Sequence changes in a minibinder designed against TusB

The target was the protein TusB from Aliivibrio, with this sequence: MLHILTKVENLQTVRMNELPINKESDRVLLTKDCVYAGINDHKDHSVILSFKQCYILQEDAEARGVLSLINNKIQLVNYSSFVVLTQEHSPTVTW

The starting design was a minibinder of 78 residues: SLLKIAKEFDKHPPALEELADEIIANGGSEKAAKKLLKEIKKKNPDFDIDVDSEEFEKDLKDMIRFIYILFGPVHPPQ

A model of the two together, with the target as the first chain:
């Protein structure tokens, strides 16, 4: 399953383990304001890195000026890479 | 294929966001989406999308679904 995180308040829900998320098989994509969790000093950064692989939408990180600050363990994806993710990790859920 | 369409939008990322806003505003109409993509192609002649091809007609529904996944209303779990 691919979890697309869009709302910052839902990052806390993931941290509190209130969602049925398998951190080994599921993947997370940070979008919109959630891209800030890709930076080492963010309070939710550690839970994001607990997933086997985490991704950030490049367009949203560039728009927010944080692209150079993203932890190198987090993979940047553009629109074509996002399509591949949705095909490899279906179904998708947007938060 | 949808992947080819996404690769063309990687050339002009803001064009996809504008298209998505208008498609969602039109309720995901396939007819409206085709018309809007034709307008984007006029503005961006480097787009290599054949909007009149049989391949594109098959991909149109998938393109609209892709747009809703990335730009559509947020669906928190219930």
């Amino acid at each position: 399953m691919l979890h697309i995180l869009t709302k910052v308040e839902n990052l806390q829900t993931v941290r509190m383990n209130e969602l049925p998320i398998n951190k080994e098989s599921d993947r997370v994509l940070l979008t919109k304001d959630c891209v800030y969790a890709g930076i080492n000093d963010h309070k939710d950064h550690s839970v994001i890195l607990s997933f086997k692989q985490c991704y950030i939408l490049q367009e949203d990180a560039e728009a927010r000026g944080v692209l150079s600050l993203i932890n190198n363990k987090i993979q940047l994806v553009n629109y074509s890479s996002f399509v591949v993710l949705t095909q490899e990790h279906s179904p998708t859920v947007t938060w | 294929s949808l992947l080819k369409i996404a690769k063309e939008f990687d050339k002009h990322p803001p064009a996809l966001e504008e298209l998505a806003d208008e498609i969602i505003a039109n309720g995901g109409s396939e007819k409206a989406a085709k018309k809007l993509l034709k307008e984007i192609k006029k503005k961006n002649p480097d787009f290599d999308i054949d909007v009149d091809s049989e391949e594109f007609e098959k991909d149109l529904k998938d393109m609209i679904r892709f747009i809703y996944i990335l730009f559509g209303p947020v669906h928190p779990p219930q």

Every structure and binding effect described here was predicted by computer, and none was measured in a laboratory.

The binder's first helix lay against target N78, Y79, S80 and V83, while its second helix approached target E59 and Y79. From the fourth helix, F66, I69, L70 and F71 covered a largely hydrophobic patch made of target L57, Y79, F82 and V83. The binder's closing loop ran beside the target's last strand, where binder I69 and H75 made backbone hydrogen bonds with target T94.

Each candidate was made from the best design so far, called the parent sequence, and replaced it only if predicted to bind better.

1. L3Y+D10S+L70F altered the first and fourth helices. Binder L3 had rested on target S80, D10 had hydrogen-bonded to target N78, Y79 and S80, and L70 had sat against target L57, Y79 and F82. The short version for this candidate: predicted binding was far worse. The binder could not be placed reliably on the target. Lost hydrogen bonds or crowding at position 70 might have been responsible, but the changes could not be separated.

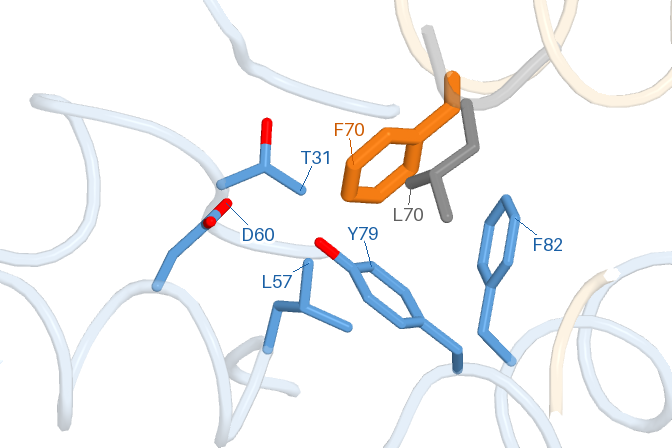
L70F is shown among target L57, Y79 and F82, with the old side chain gray, the new one orange and the target's residues blue. Throughout, dashed lines are the polar contacts of just the one model drawn; the description keeps to bonds found in a majority of the models.

2. In A6K+K7Y+H75K, binder A6 had lain against target Y79 and S80, binder K7 had grazed that same serine, and H75 had paired its backbone with target T94. Bottom line on these changes: much poorer predicted binding. No dependable pose emerged. A long, charged lysine may have fitted badly in the space of an alanine, though that change was not tested alone.

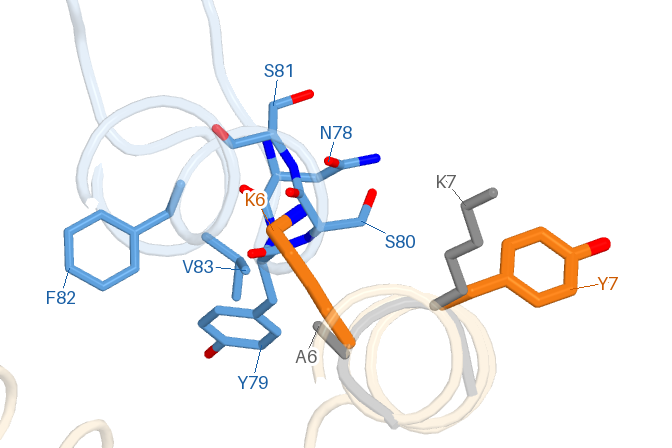
A6K and K7Y are shown near target Y79, S80 and V83, with the candidate laid onto the parent sequence's pose.

3. D10E lengthened an acidic side chain in the first helix, where aspartate had hydrogen-bonded to target N78 and S80 and to the backbone of Y79 and S80. Of the parent sequence and the D10E candidate, the better predicted binder was the candidate, which became the new parent. E10 kept the bonds to S80 and lay against N78 and Y79, although close to the like charge of target E59. Binder F9 now met target Y79 and binder H75 met target V93 and W95, while binder F71 left Y79 and P77 left W95. The extra reach may have let the binder settle differently while still capping the target helix, whose exposed backbone NH groups suit a carboxylate.

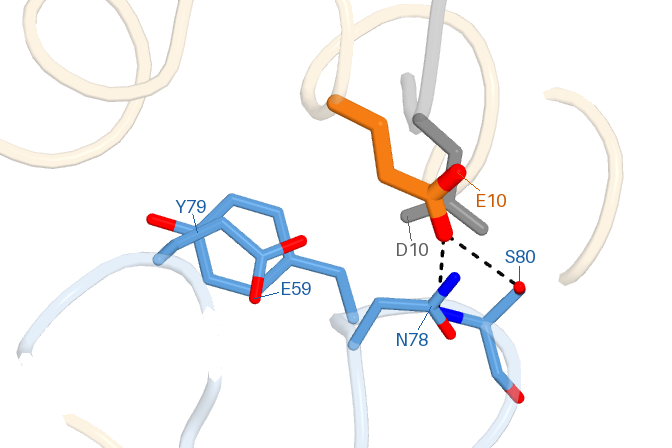
D10E is shown with target E59, N78, Y79 and S80.

4. L70Y put an aromatic ring in the fourth helix, where leucine had touched target Y79 and F82. The L70Y candidate was predicted to bind far worse. Its position on the target became uncertain. Since this change stood alone, it suggested that the site had little room for a larger side chain with a polar tip.

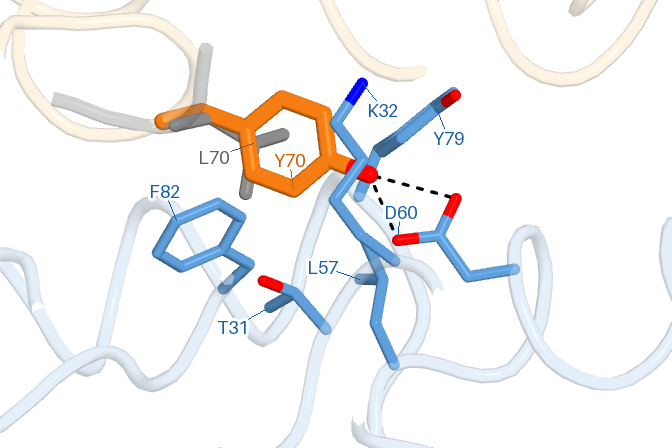
L70Y is shown among target K32, L57, D60, Y79 and F82.

5. E17K+L70I reversed a second-helix charge that had been near target D60 and reshaped the leucine beside target Y79 and F82. In short, the pair was expected to bind far worse. There was no trustworthy pose from which to read contacts. Any relief of charge repulsion was apparently insufficient, and isoleucine, which branches nearer the backbone, may have fitted poorly.

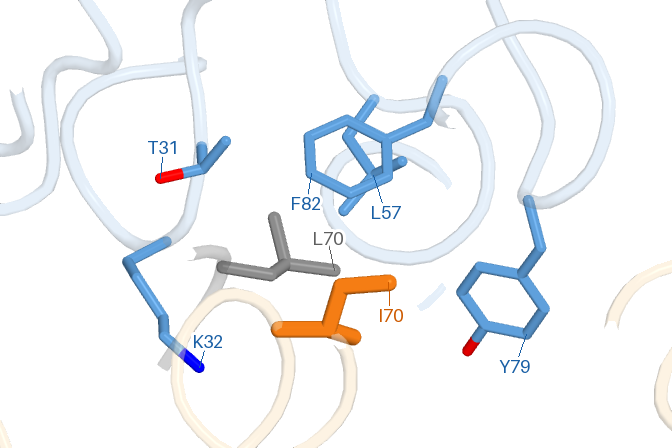
L70I is shown beside target L57, Y79 and F82.

6. P13A+F66L+L70I changed three binder residues around target Y79. P13 had also touched target E59, F66 had reached target F82 and V83, and L70 had shared F82. The bottom line was far poorer computed binding. The binder found no convincing placement, perhaps because too much of the surface enclosing Y79 had been reshaped at once.

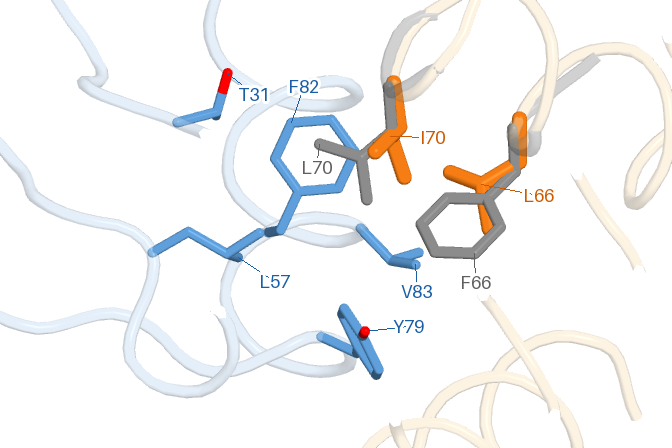
L70I and F66L are shown near target Y79, F82 and V83, with the candidate laid onto the parent sequence's pose.

7. E17K+F66L+H75L replaced the glutamate near target D60, the phenylalanine against target Y79, F82 and V83, and the histidine along target V93, T94 and W95. Between this candidate and the parent sequence, the prediction favored the parent. The pose shifted: K17 had no lasting contact, L66 kept only F82, and L75 merely brushed target K7. Binder L3, I67 and L70 found new partners, but F9 lost target Y79 and E10 lost target N78. Losing the strand pairing at position 75 plausibly contributed.

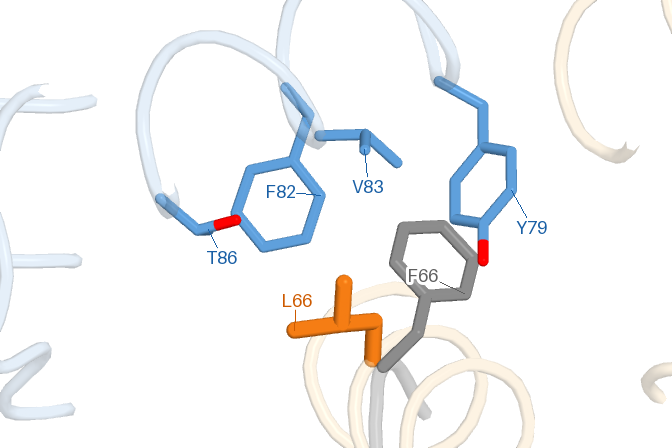
F66L is shown with target Y79, F82, V83 and T86.

8. In L2R+E10D+I40F, binder L2 had touched target V83, E10 had hydrogen-bonded to target S80, and I40 in the third helix had made no consistent target contact. This candidate bound far worse in the prediction. Its pose was unresolved. Returning to aspartate undid an earlier gain, but the starting design had docked with that residue, so the new charge at 2 or the bulk at 40 probably added to the damage.

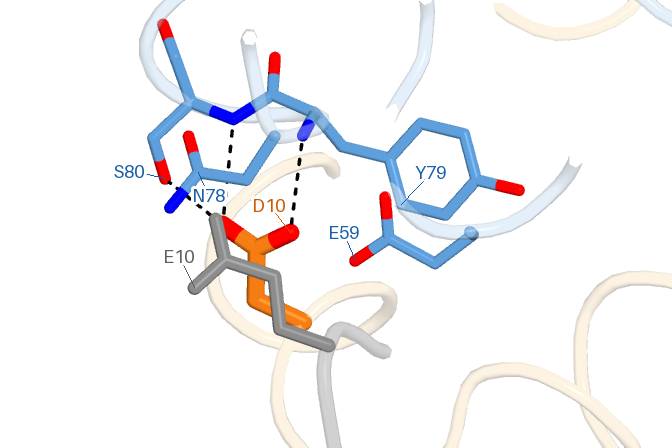
E10D is shown beside target E59, N78, Y79 and S80.

9. P13Y exchanged a second-helix proline that had nestled against target E59 and Y79. The short version for P13Y: much worse predicted binding. No reliable arrangement of the complex was found. Tyrosine may have been too large for the spot, or proline's rigidity may have helped shape the start of the helix.

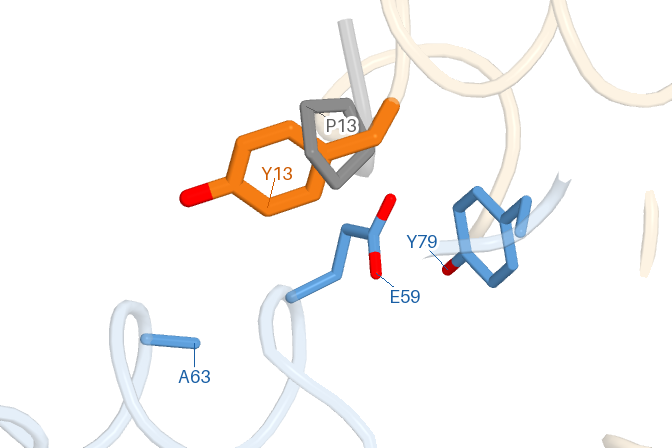
P13Y is shown with target E59, A63 and Y79.

10. F66M+I69L+V74P altered the fourth helix and closing loop. Binder F66 had covered target Y79, F82 and V83, I69 had touched F82 and made a backbone hydrogen bond to target T94, and V74 had met target K7, T94 and W95. Bottom line on this set: improved predicted binding, and all three changes were carried forward. M66 touched only F82, L69 added target T92 to the existing contacts, and P74 kept valine's partners. Leucine may have fitted the strand better and proline may have stiffened the loop, but this comparison could not assign the credit.

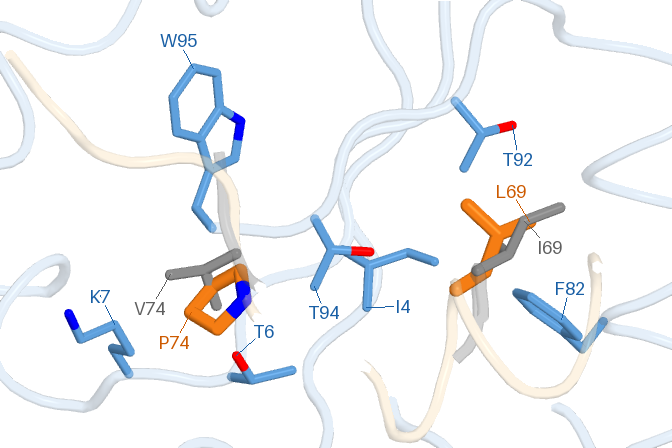
I69L and V74P are shown with target K7, F82, T92, T94 and W95.

11. S29D+P76S changed two binder loop residues, of which S29 had no persistent target contact and P76 had only skimmed target W95. Of the two sequences, parent and candidate, the better modelled binder was the candidate, so both changes were kept. D29 stayed out of the interface and S76 still only skimmed W95. The contacts did not explain the gain.

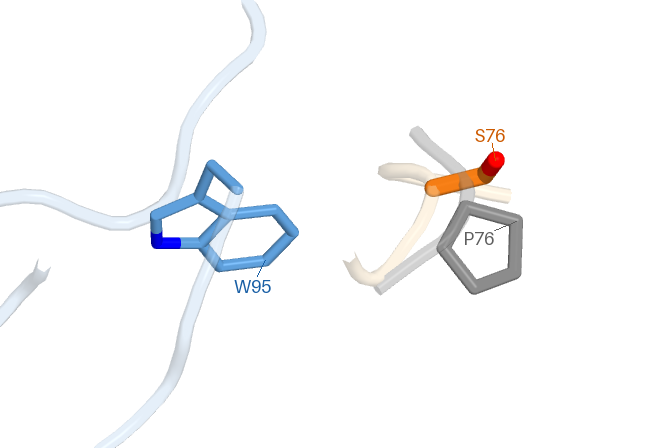
P76S is shown next to target W95.

12. F71Y added a hydroxyl to a fourth-helix ring that had leaned on target K32. The F71Y candidate was predicted to bind worse. Y71 kept that contact and gained a hydrogen bond to target Y79, which binder M66 now touched as well. These gains did not account for the result, though the new bond may have failed to repay the cost of taking a hydroxyl out of water.

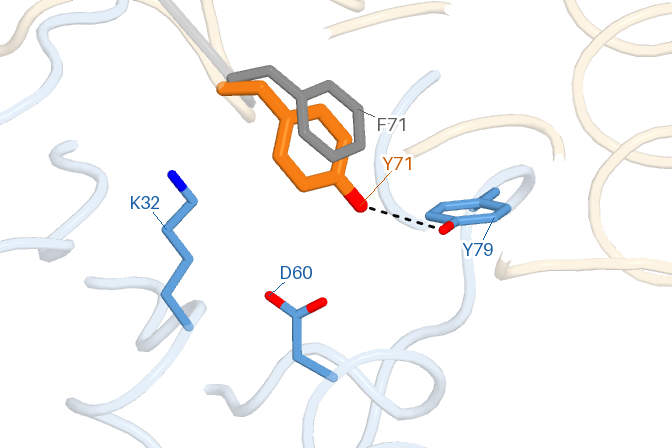
F71Y is shown among target K32, D60 and Y79.

13. L3A shortened the first-helix leucine that had rested on target S80. Put briefly, binding was expected to be worse. A3 made only glancing contact with target S80 and V83, and binder K7 lost its own contact with S80. Leucine's bulk probably helped seat this end of the helix.

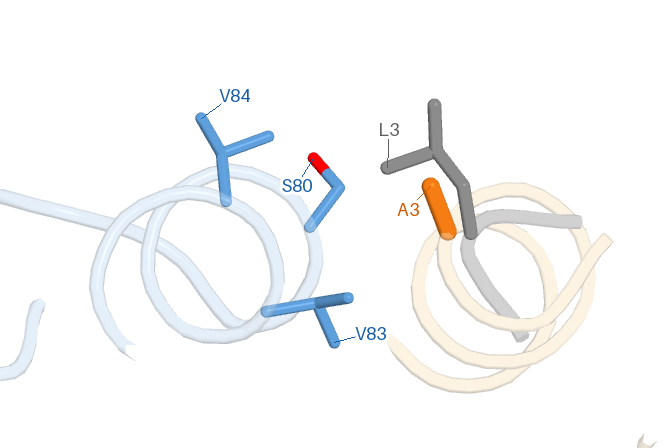
L3A is shown with target S80, V83 and V84.

14. H75F replaced the loop histidine that had lain against target V93 and W95 and paired its backbone with T94. Bottom line on H75F: poorer predicted binding. F75 preserved all of those contacts, so they offered no explanation. Histidine's smaller, polar ring may simply have suited the edge of the strand better.

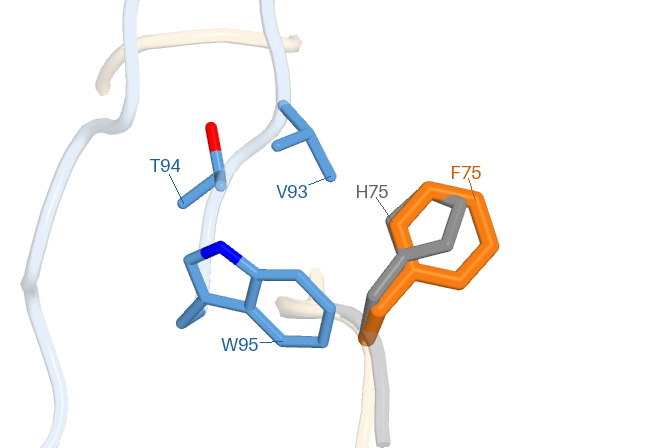
H75F is shown along target V93, T94 and W95.

15. L69I restored the starting residue where leucine had touched target F82 and T92 and made a backbone hydrogen bond to T94. Of the parent sequence and the L69I candidate, the better predicted binder was the parent, by a wide margin. I69 kept F82 and the hydrogen bond but touched target I4 instead of T92. This reversal isolated one change from candidate 10 and showed that leucine mattered in the current parent, probably through its reach toward T92 or its greater ease in a helix.

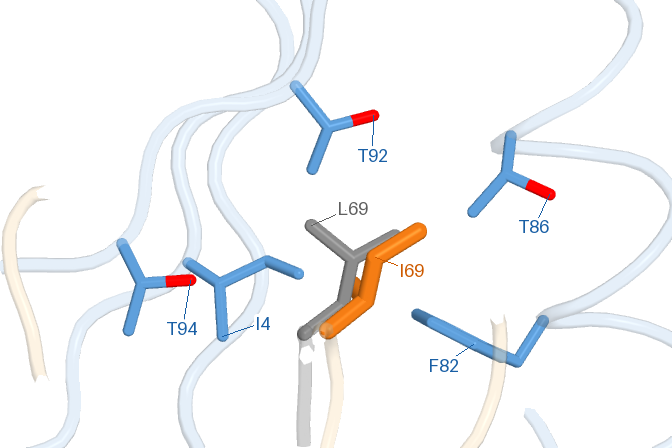
L69I is shown among target I4, F82, T92 and T94.

16. L3A+D59N+D62P combined trimming the leucine at target S80 with replacing two fourth-helix aspartates that had no regular target contact. This candidate was computed to bind far worse. A3 again only grazed the target and binder K7 lost S80, although E10 gained a hydrogen bond to target N78 and M66 reached target V83. The drop exceeded that of L3A alone, possibly because proline disturbed the helix carrying binder L69 and L70.

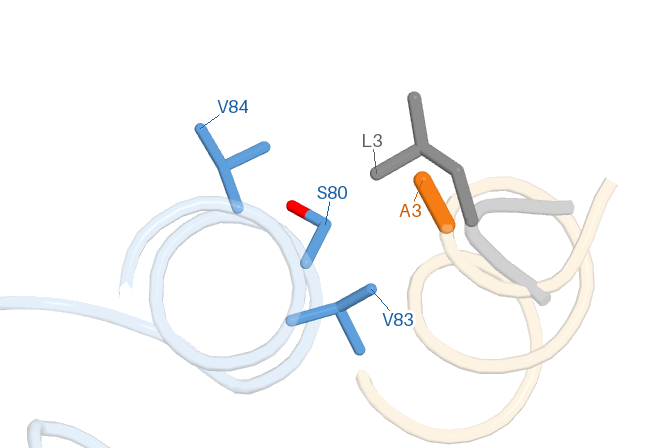
L3A is shown beside target S80, V83 and V84.

17. L69S+H75M changed both binder residues whose backbones bonded to target T94. L69 had also touched target F82 and T92, and H75 had touched target V93 and W95. The short version for this pair: worse predicted binding. Both backbone bonds survived, M75 kept histidine's partners, and binder M66 gained target Y79 and V83. S69 hydrogen-bonded to T92 but lost F82, perhaps a poor trade for hydrophobic contact, though M75 could have shared the blame.

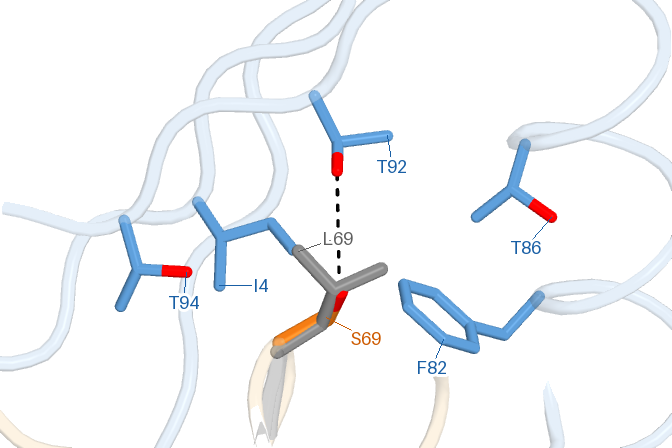
L69S is shown with target I4, F82, T92 and T94.

18. H75N put a small amide in place of the ring that had lain against target V93 and W95. Bottom line on H75N: poorer modelled binding. N75 kept V93 and the backbone bond to target T94 but lost W95. Together with H75F, this suggested that neither polarity nor a ring was enough alone, and that histidine supplied a useful combination.

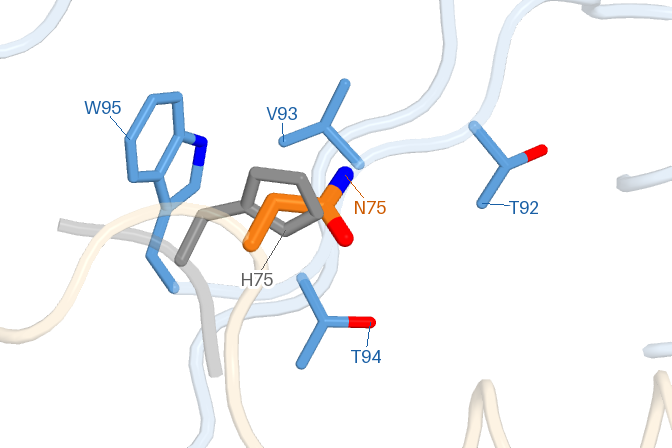
H75N is shown along target T92, V93, T94 and W95.

The best design overall was candidate 11, which carried D10E+S29D+F66M+I69L+V74P+P76S. It was predicted to bind far better than the starting design, with a confidently modelled interface.

Its sequence was: SLLKIAKEFEKHPPALEELADEIIANGGDEKAAKKLLKEIKKKNPDFDIDVDSEEFEKDLKDMIRMIYLLFGPPHSPQ

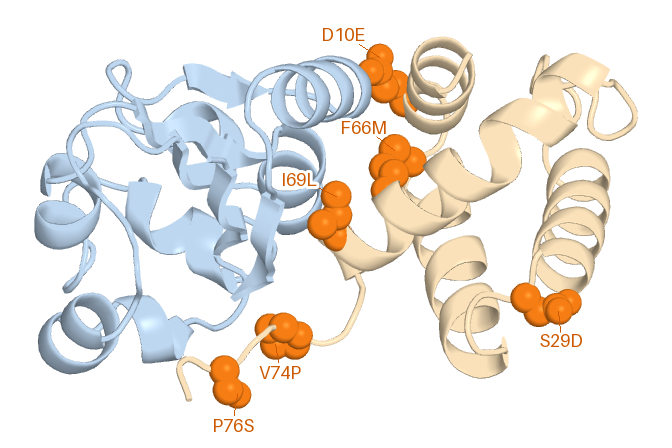
The whole final complex is shown with the target pale blue, the binder pale orange and the side chains that differ from the start as orange spheres.

The predictions favored a binder that covered target Y79 and F82, hydrogen-bonded to target S80, and followed the target strand from T92 to W95. On the binder's first helix, that meant glutamate over aspartate at position 10 and leucine over alanine at 3. Around the target's aromatic patch, they favored a compact proline at binder position 13 and leucines at 69 and 70, with phenylalanine over tyrosine at 71. Along the strand, they favored histidine at 75, its backbone paired with target T94 and its ring against V93 and W95. Binder M66, P74, D29 and S76 belonged to favorable combinations, but their separate contributions remained unknown.

The predictions disfavored tyrosine at binder positions 13 and 70 and isoleucine at 69, and every candidate that replaced L70 fared far worse. Lysine at 6 and proline within the fourth helix also looked risky, though both were tried only alongside other changes. Added hydrogen bonds did not reliably improve predicted binding, and the shape of the hydrophobic side chains appeared to matter more.